Substitutions in a nanobody against a YolD-like protein

A loop aspartate set among isoleucines is the most distinctive residue of this site on the target, a YolD-like family protein from Bacillales. Every structure and binding outcome here is computed, and none is measured.

Target sequence: MSIFGYPADIIHKSAILDEWNRVTDYNSIPKKAKVVEEQKLIKNDKGEDVISIAEIHLEGIQDIKTQDYFLYTNALGKEIRYDIKHIEIKKNIGTDDVKKVIIYG

Starting nanobody: QLQLVESGGGLVQAGGSMRLSCAASGSIEGYLMGWHRQAPGKQRELVAAIFGDITAYDDSVKGRFTISRDNTKNTVYLQMNSLKVEDTAVYYCARYGDSGNGDYYWGQGTQVTVSS

Folding the sequences together gives this model.
């Protein structure tokens, strides 16, 4: 078991947009992630308080859109949908080569 | 398909300011956009990113650089203040792709040279 890895399997639902930024379909992309199921009070991009119910940690820079969402099957076999409420972009301590994105959903 | 064109680079004295622009040939709304830089002999590194109204910065530029965008002009900006010699690099605009597979659209870059 990896202590510092990305052990979870998730599906990145990547929105396909028309020229008016309306979603027409989704690509389903399997990814490895670290999923931290934890409620947090956060500020969204409008400064409003919202509840995040999970952190999804993805290795490296991610090609995401605000209309994307993520599917995670938890240990009970339940599929959970996480919409993107906030993101953070981080470098690993001590290197400039590896960055991660934390998605609050 | 999508074209990104950076402009606004040049020579500037340390302590000075400069504003970079990245004009996109298509919509940037909703996409993760970024400014990267590559100094001579170094790997390309992320400097700033914008996603919706959420911004993120490399620690080396926090408080000095500001990323912003104008969706009606399909343009991303990087305002650089208090420039240092170590900020010398080619600056690239990126729109992260729409496939989820790590596809990126890159501009050709604009040189920023900070002299002491």
């Amino acid at each position: 078991m990896s202590i510092f890895g990305y052990p979870a399997d998730i599906i990145h639902k990547s929105a396909i947009l028309d020229e008016w930024n309306r979603v027409t379909d989704y690509n389903s992309i399997p990814k490895k992630a670290k999923v931290v199921e934890e409620q947090k009070l956060i500020k969204n991009d409008k400064g409003e308080d919202v509840i995040s119910i999970a952190e999804i940690h993805l290795e490296g820079i991610q090609d995401i859109k605000t209309q994307d969402y993520f599917l995670y099957t938890n240990a009970l076999g339940k599929e959970i949908r996480y919409d993107i409420k906030h993101i953070e972009i981080k470098k690993n301590i001590g290197t400039d080569d590896v960055k991660k994105v934390i998605i609050y959903g | 398909q999508l074209q990104l064109v950076e402009s606004g680079g040049g020579l500037v004295q340390a302590g000075g300011s400069m504003r970079l622009s990245c004009a996109a040939s298509g919509s940037i709304e909703g996409y993760l956009m970024g400014w990267h830089r590559q100094a001579p002999g170094k790997q390309r590194e992320l400097v700033a990113a914008i996603f919706g109204d959420i911004t993120a910065y490399d620690d080396s530029v926090k408080g000095r650089f500001t990323i912003s965008r104008d969706n009606t002009k399909n343009t991303v900006y990087l305002q650089m203040n208090s420039l240092k010699v170590e900020d010398t690099a080619v600056y690239y605009c990126a729109r992260y792709g729409d496939s989820g597979n790590g596809d990126y659209y890159w501009g050709q870059g604009t040189q920023v040279t900070v002299s002491s």

Numbering is sequential along each chain, with no antibody scheme. In the starting model, the binder's CDR3 meets that aspartate, target D63, while CDR1 reaches target N21, K65 and T66, and CDR2 lies against target I64, I84 and I87. Each round alters the best design so far, called the baseline, and is compared with it.

1. Would E29S tighten or loosen the grip on the target? Prediction: Loosen it. In CDR1, E29 rests against target N21 and makes a backbone hydrogen bond to it. Serine may be too short to keep that packing, but the variant has no reliable pose in which to check. The start remains the baseline.

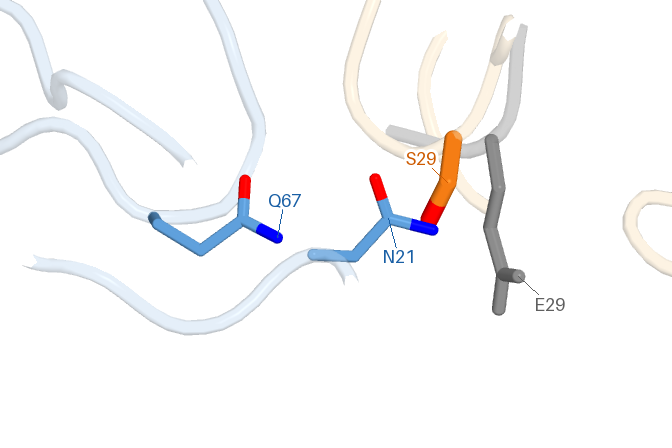
E29S near target N21 and Q67, with the old side chain gray, the new one orange and target residues blue. The close-ups each come from a single predicted structure, whose polar contacts are dashed; the text follows the consensus of the predictions, so the two can differ.

2. Does Y96S help or hurt? Prediction: It helps greatly. In CDR3, Y96 leans on target I61, whereas serine sits against target D63 and hydrogen-bonds to the I64 backbone. Binder H36 now meets target I61, binder E45 forms a salt bridge with target K99, and binder D53 leaves the like charge of target D45. The small polar side chain probably lets the binder seat better. Y96S joins the baseline.

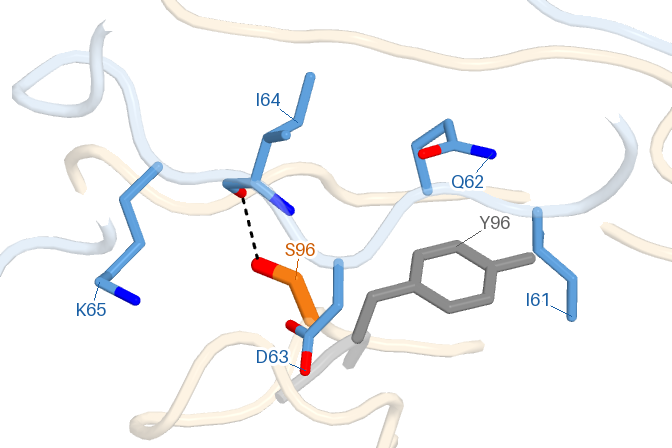
Y96S beside target I61, D63 and I64.

3. If we make S96R, do we lose affinity? Prediction: Yes, affinity falls sharply. The serine that bonds to the target I64 backbone is gone, and no dependable pose emerges. Arginine, like tyrosine, may be too bulky here. S96 stays.

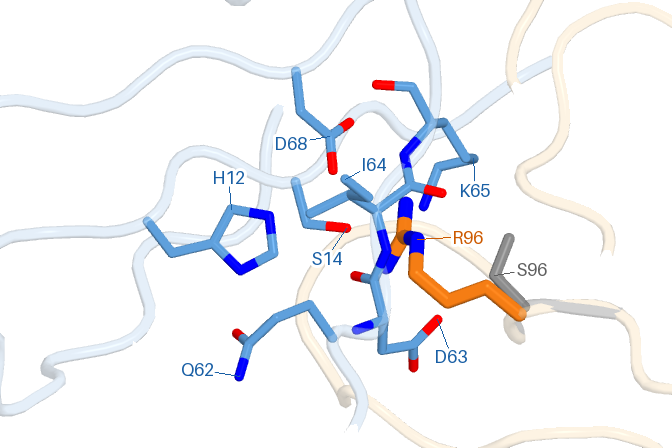
S96R laid onto the baseline pose, near target D63, I64 and K65.

4. Should we worry about what Y31L does to binding? Prediction: Yes, binding worsens. Both side chains touch target K65 from CDR1, but elsewhere the bridge from binder E45 to target K99 disappears as binder D58 pairs with target K91. The flat ring may support the lysine better than leucine does. Y31 stays.

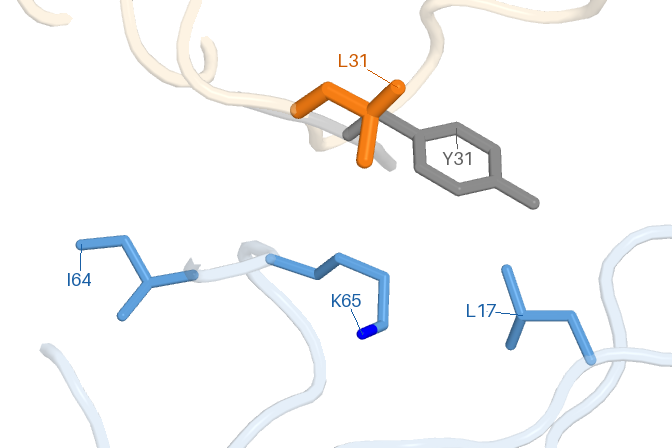
Y31L beside target L17, I64 and K65.

5. Is it true that E29R would leave binding unaffected? Prediction: Yes, essentially unaffected. E29 has no consistent partner in this baseline. Arginine adds packing and a backbone hydrogen bond with target N21, to no clear benefit. Since either charge serves and serine fares worse, length may matter more than charge. E29 stays.

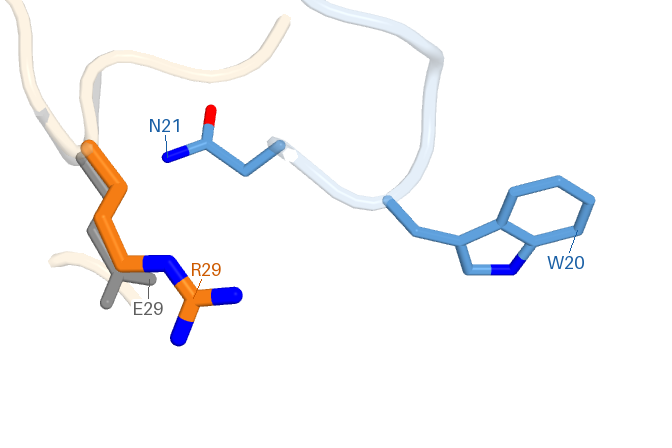
E29R beside target W20 and N21.

6. True or false: G100Y would cost the binder some binding. Prediction: True, much binding is lost. In CDR3, G100 makes backbone hydrogen bonds to target S14 and D63, while the tyrosine variant cannot be placed with confidence. The loop probably needs glycine's compactness or flexibility. G100 stays.

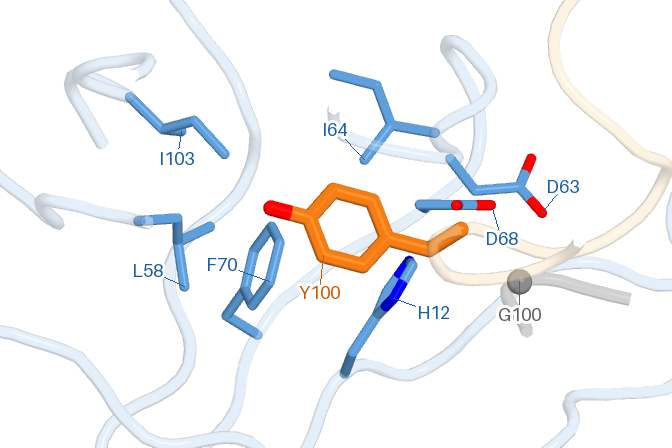
G100Y laid onto the baseline pose, near target H12, D63 and F70.

7. Would F51L/Y57R tighten or loosen the grip? Prediction: Tighten it considerably. In CDR2, leucine touches the same target residues as phenylalanine: I64, K65, T66, I84 and I87. Binder position 57 only grazes target I89, before and after. New backbone hydrogen bonds link binder G97 to target K65 and binder G100 to target K31, though G100 loses its bond to target D63. The local contacts do not explain the gain, and neither substitution can take sole credit. Both join the baseline.

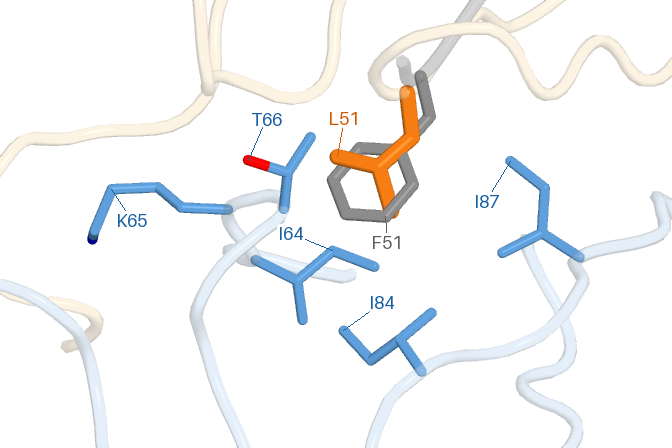
F51L among target I64, K65, T66, I84 and I87.

8. Does E29R/D103Y help or hurt? Prediction: It hurts badly. In the baseline, E29 touches target N21, and CDR3's D103 makes a backbone hydrogen bond to target D63 despite their like charges. The variant removes that repulsion yet has no trustworthy pose. Round 5 points suspicion toward D103Y, though it tests E29R on a different baseline. Neither is kept.

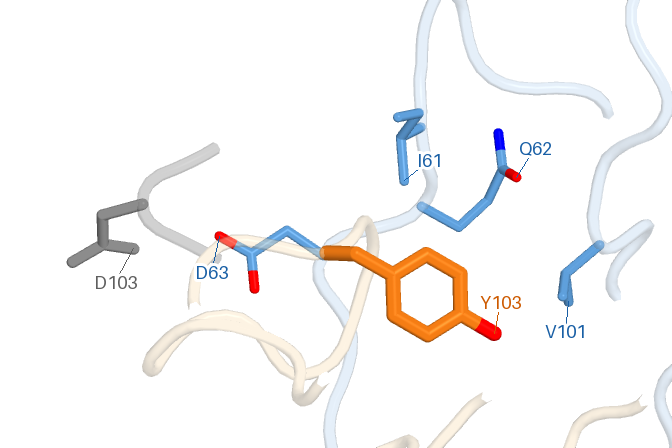
D103Y laid onto the baseline pose, near target I61, Q62 and D63.

9. If we make L51I, do we lose affinity? Prediction: No, affinity is about the same. Isoleucine keeps leucine's contacts except target I84, and binder G100 regains its backbone bond to target D63. This largely hydrophobic patch seems to accept either branched shape. L51 stays.

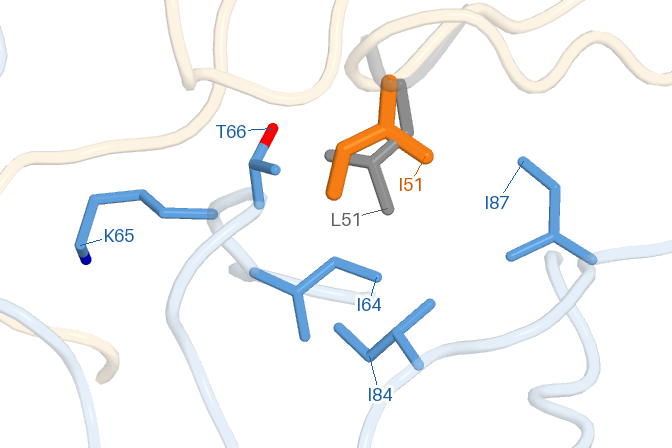
L51I among target I64, K65, T66, I84 and I87.

10. Is A49L/G100K a cause for concern? Prediction: Yes, binding weakens. In CDR2, leucine settles against target I89, which alanine only brushes. In CDR3, lysine loses glycine's backbone bond to target K31 and scarcely reaches target N27. Neighboring binder D98 and S99 also lose backbone bonds. A disturbed loop would fit round 6, but the substitutions are not tested separately. Neither is kept.

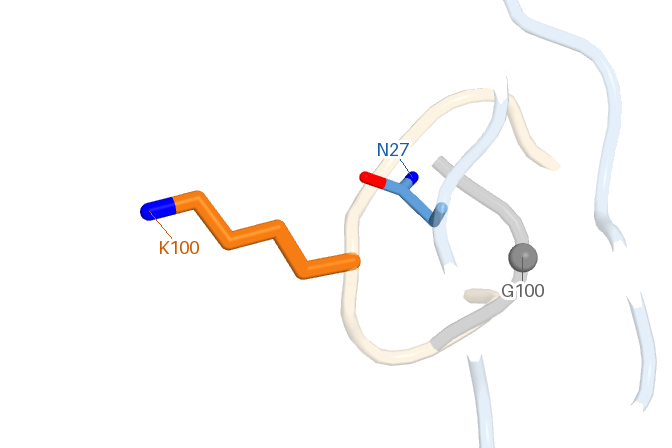
G100K near target N27, with the old binder laid onto the new pose.

11. Is it true that L32F would leave binding unaffected? Prediction: No, binding drops. Both CDR1 residues pack against target I64 and pair with its backbone. Phenylalanine gives up target Q62 and reaches target I87 and V101. Extra hydrophobic contact brings no advantage, perhaps because the larger ring fits less comfortably. L32 stays.

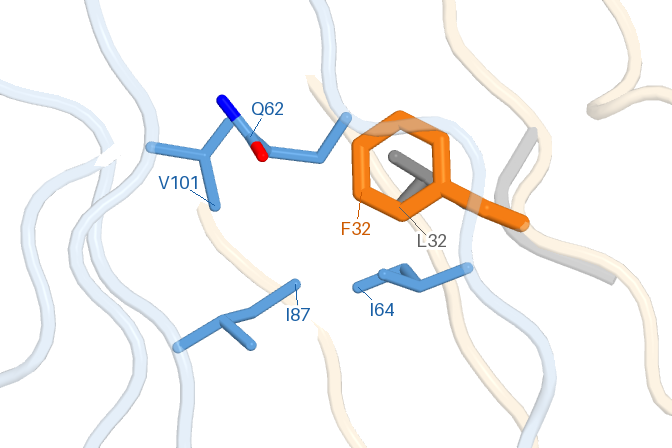
L32F beside target Q62, I64, I87 and V101.

12. True or false: Y31E would cost the binder some binding. Prediction: True, and the loss is large. Y31 now lies against target L17 and K65, and glutamate keeps only K65. Binder S96 also loses its bond to the target I64 backbone. Together with Y31L, this suggests that a broad aromatic surface matters more here than a charge opposite to the lysine's. Y31 stays.

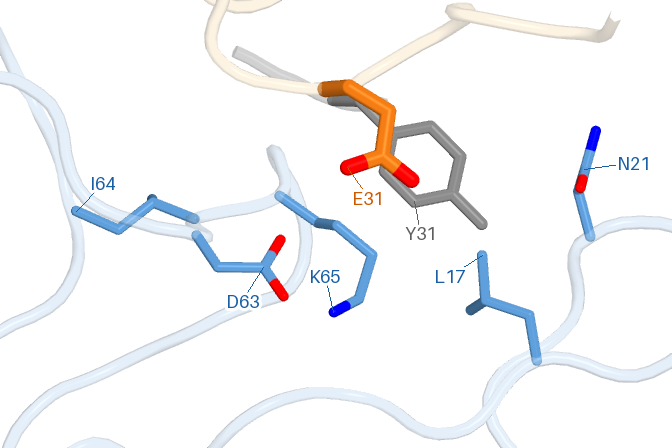
Y31E near target L17, N21 and K65.

13. Would A56R tighten or loosen the grip? Prediction: Loosen it greatly. In CDR2, A56 nestles against the target strand at I87, E88 and I89. The arginine variant finds no convincing pose, plausibly because a space suited to a methyl group cannot hold a long, charged chain. A56 stays.

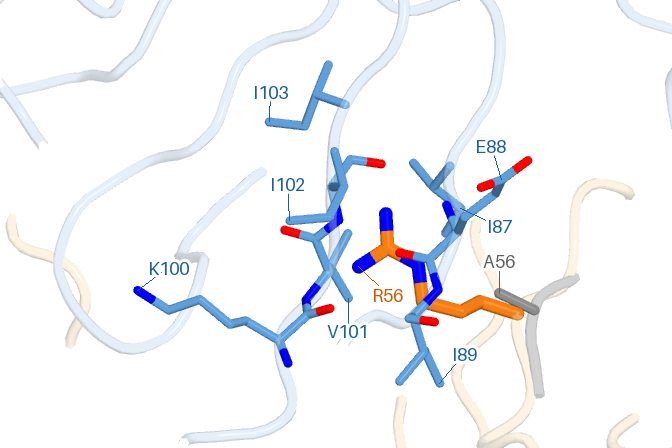
A56R laid onto the baseline pose, near target I87, E88 and I89.

14. Does D53G/S96I help or hurt? Prediction: It hurts severely. The pair removes the CDR2 carboxylate that bridges to target K46 and the CDR3 hydroxyl that bonds to the target I64 backbone. The resulting pose is uncertain. Either loss could matter, although trouble from bulk at 96 would match earlier rounds. Neither is kept.

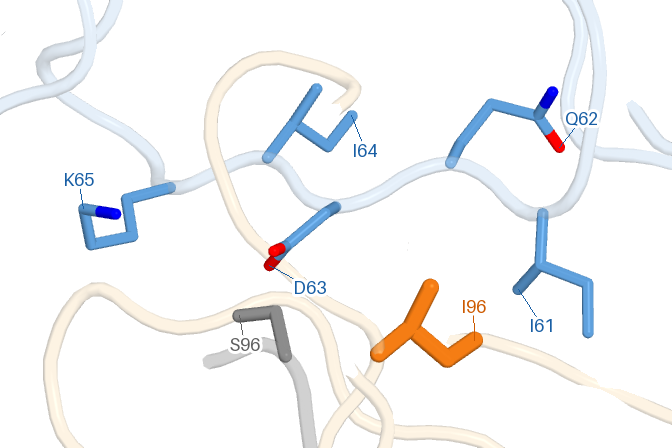
S96I laid onto the baseline pose, near target I61, D63 and I64.

15. If we make G52R, do we lose affinity? Prediction: Yes, affinity falls. In CDR2, G52 hardly meets target T66, while arginine packs against it and forms a salt bridge with target D45. However, binder T55 loses its hydrogen bond to that aspartate, and binder D53 comes near its like charge. The new bridge may cost more than it returns. G52 stays.

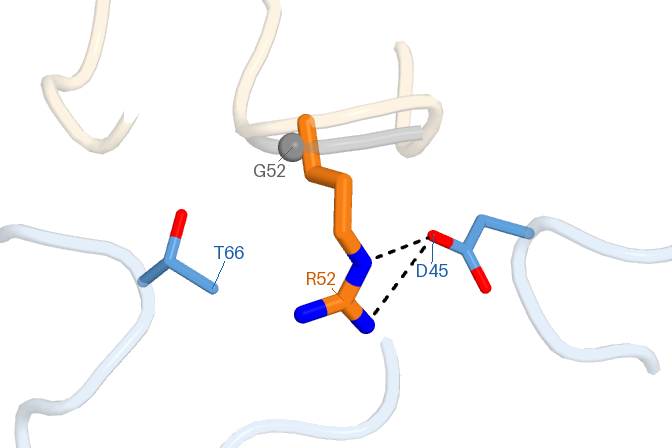
G52R beside target D45 and T66.

16. Should we worry about what D58S does to binding? Prediction: Yes, binding worsens. In CDR2, D58 lies against target K99 and forms a salt bridge with it, whereas serine only skims target I89 and K99. A new bridge from binder D59 to target K90 apparently fails to compensate. D58 stays.

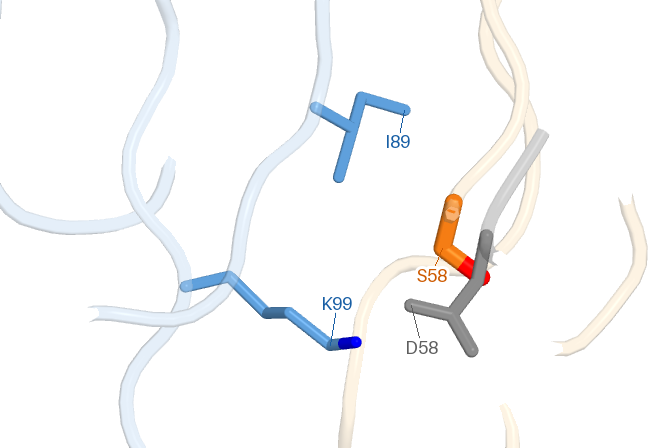
D58S beside target I89 and K99.

The best design overall carries F51L/Y57R/Y96S. It is predicted to bind far better than the start, with a confidently modelled interface.

Final sequence: QLQLVESGGGLVQAGGSMRLSCAASGSIEGYLMGWHRQAPGKQRELVAAILGDITARDDSVKGRFTISRDNTKNTVYLQMNSLKVEDTAVYYCARSGDSGNGDYYWGQGTQVTVSS

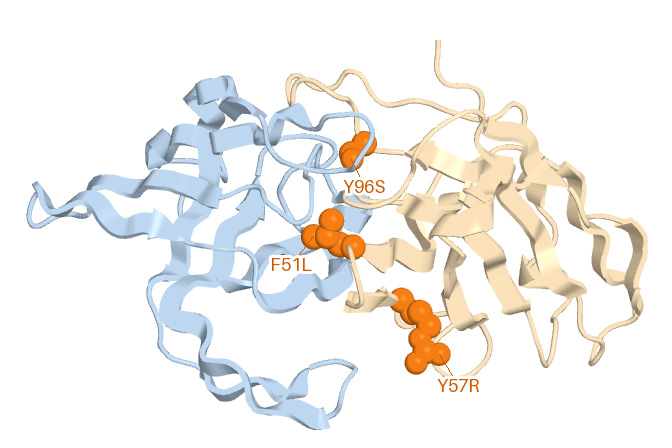
The final complex, with the target pale blue, the binder pale orange and the F51L/Y57R/Y96S side chains as orange spheres.

What does this target want from a binder? The predictions favor a CDR3 that lies close along target residues I61 to K65, held largely by backbone hydrogen bonds centered on target D63. That arrangement does best with a small polar serine at binder position 96 and glycine at 100. Binder D103 is probably worth keeping despite its charge.

In CDR1, they favor aromatic Y31 against target L17 and K65, leucine at 32 against target I64, and a longer side chain than serine at 29. In CDR2, they favor leucine or isoleucine at 51 on the target's isoleucine patch, though both are tested only alongside R57. They also favor small residues at binder positions 52 and 56, and an aspartate at 58 facing target K99.

The predictions argue against adding bulk at binder positions 32, 52, 56, 96 and 100, and against counting a new contact as a gain before checking which contacts it displaces.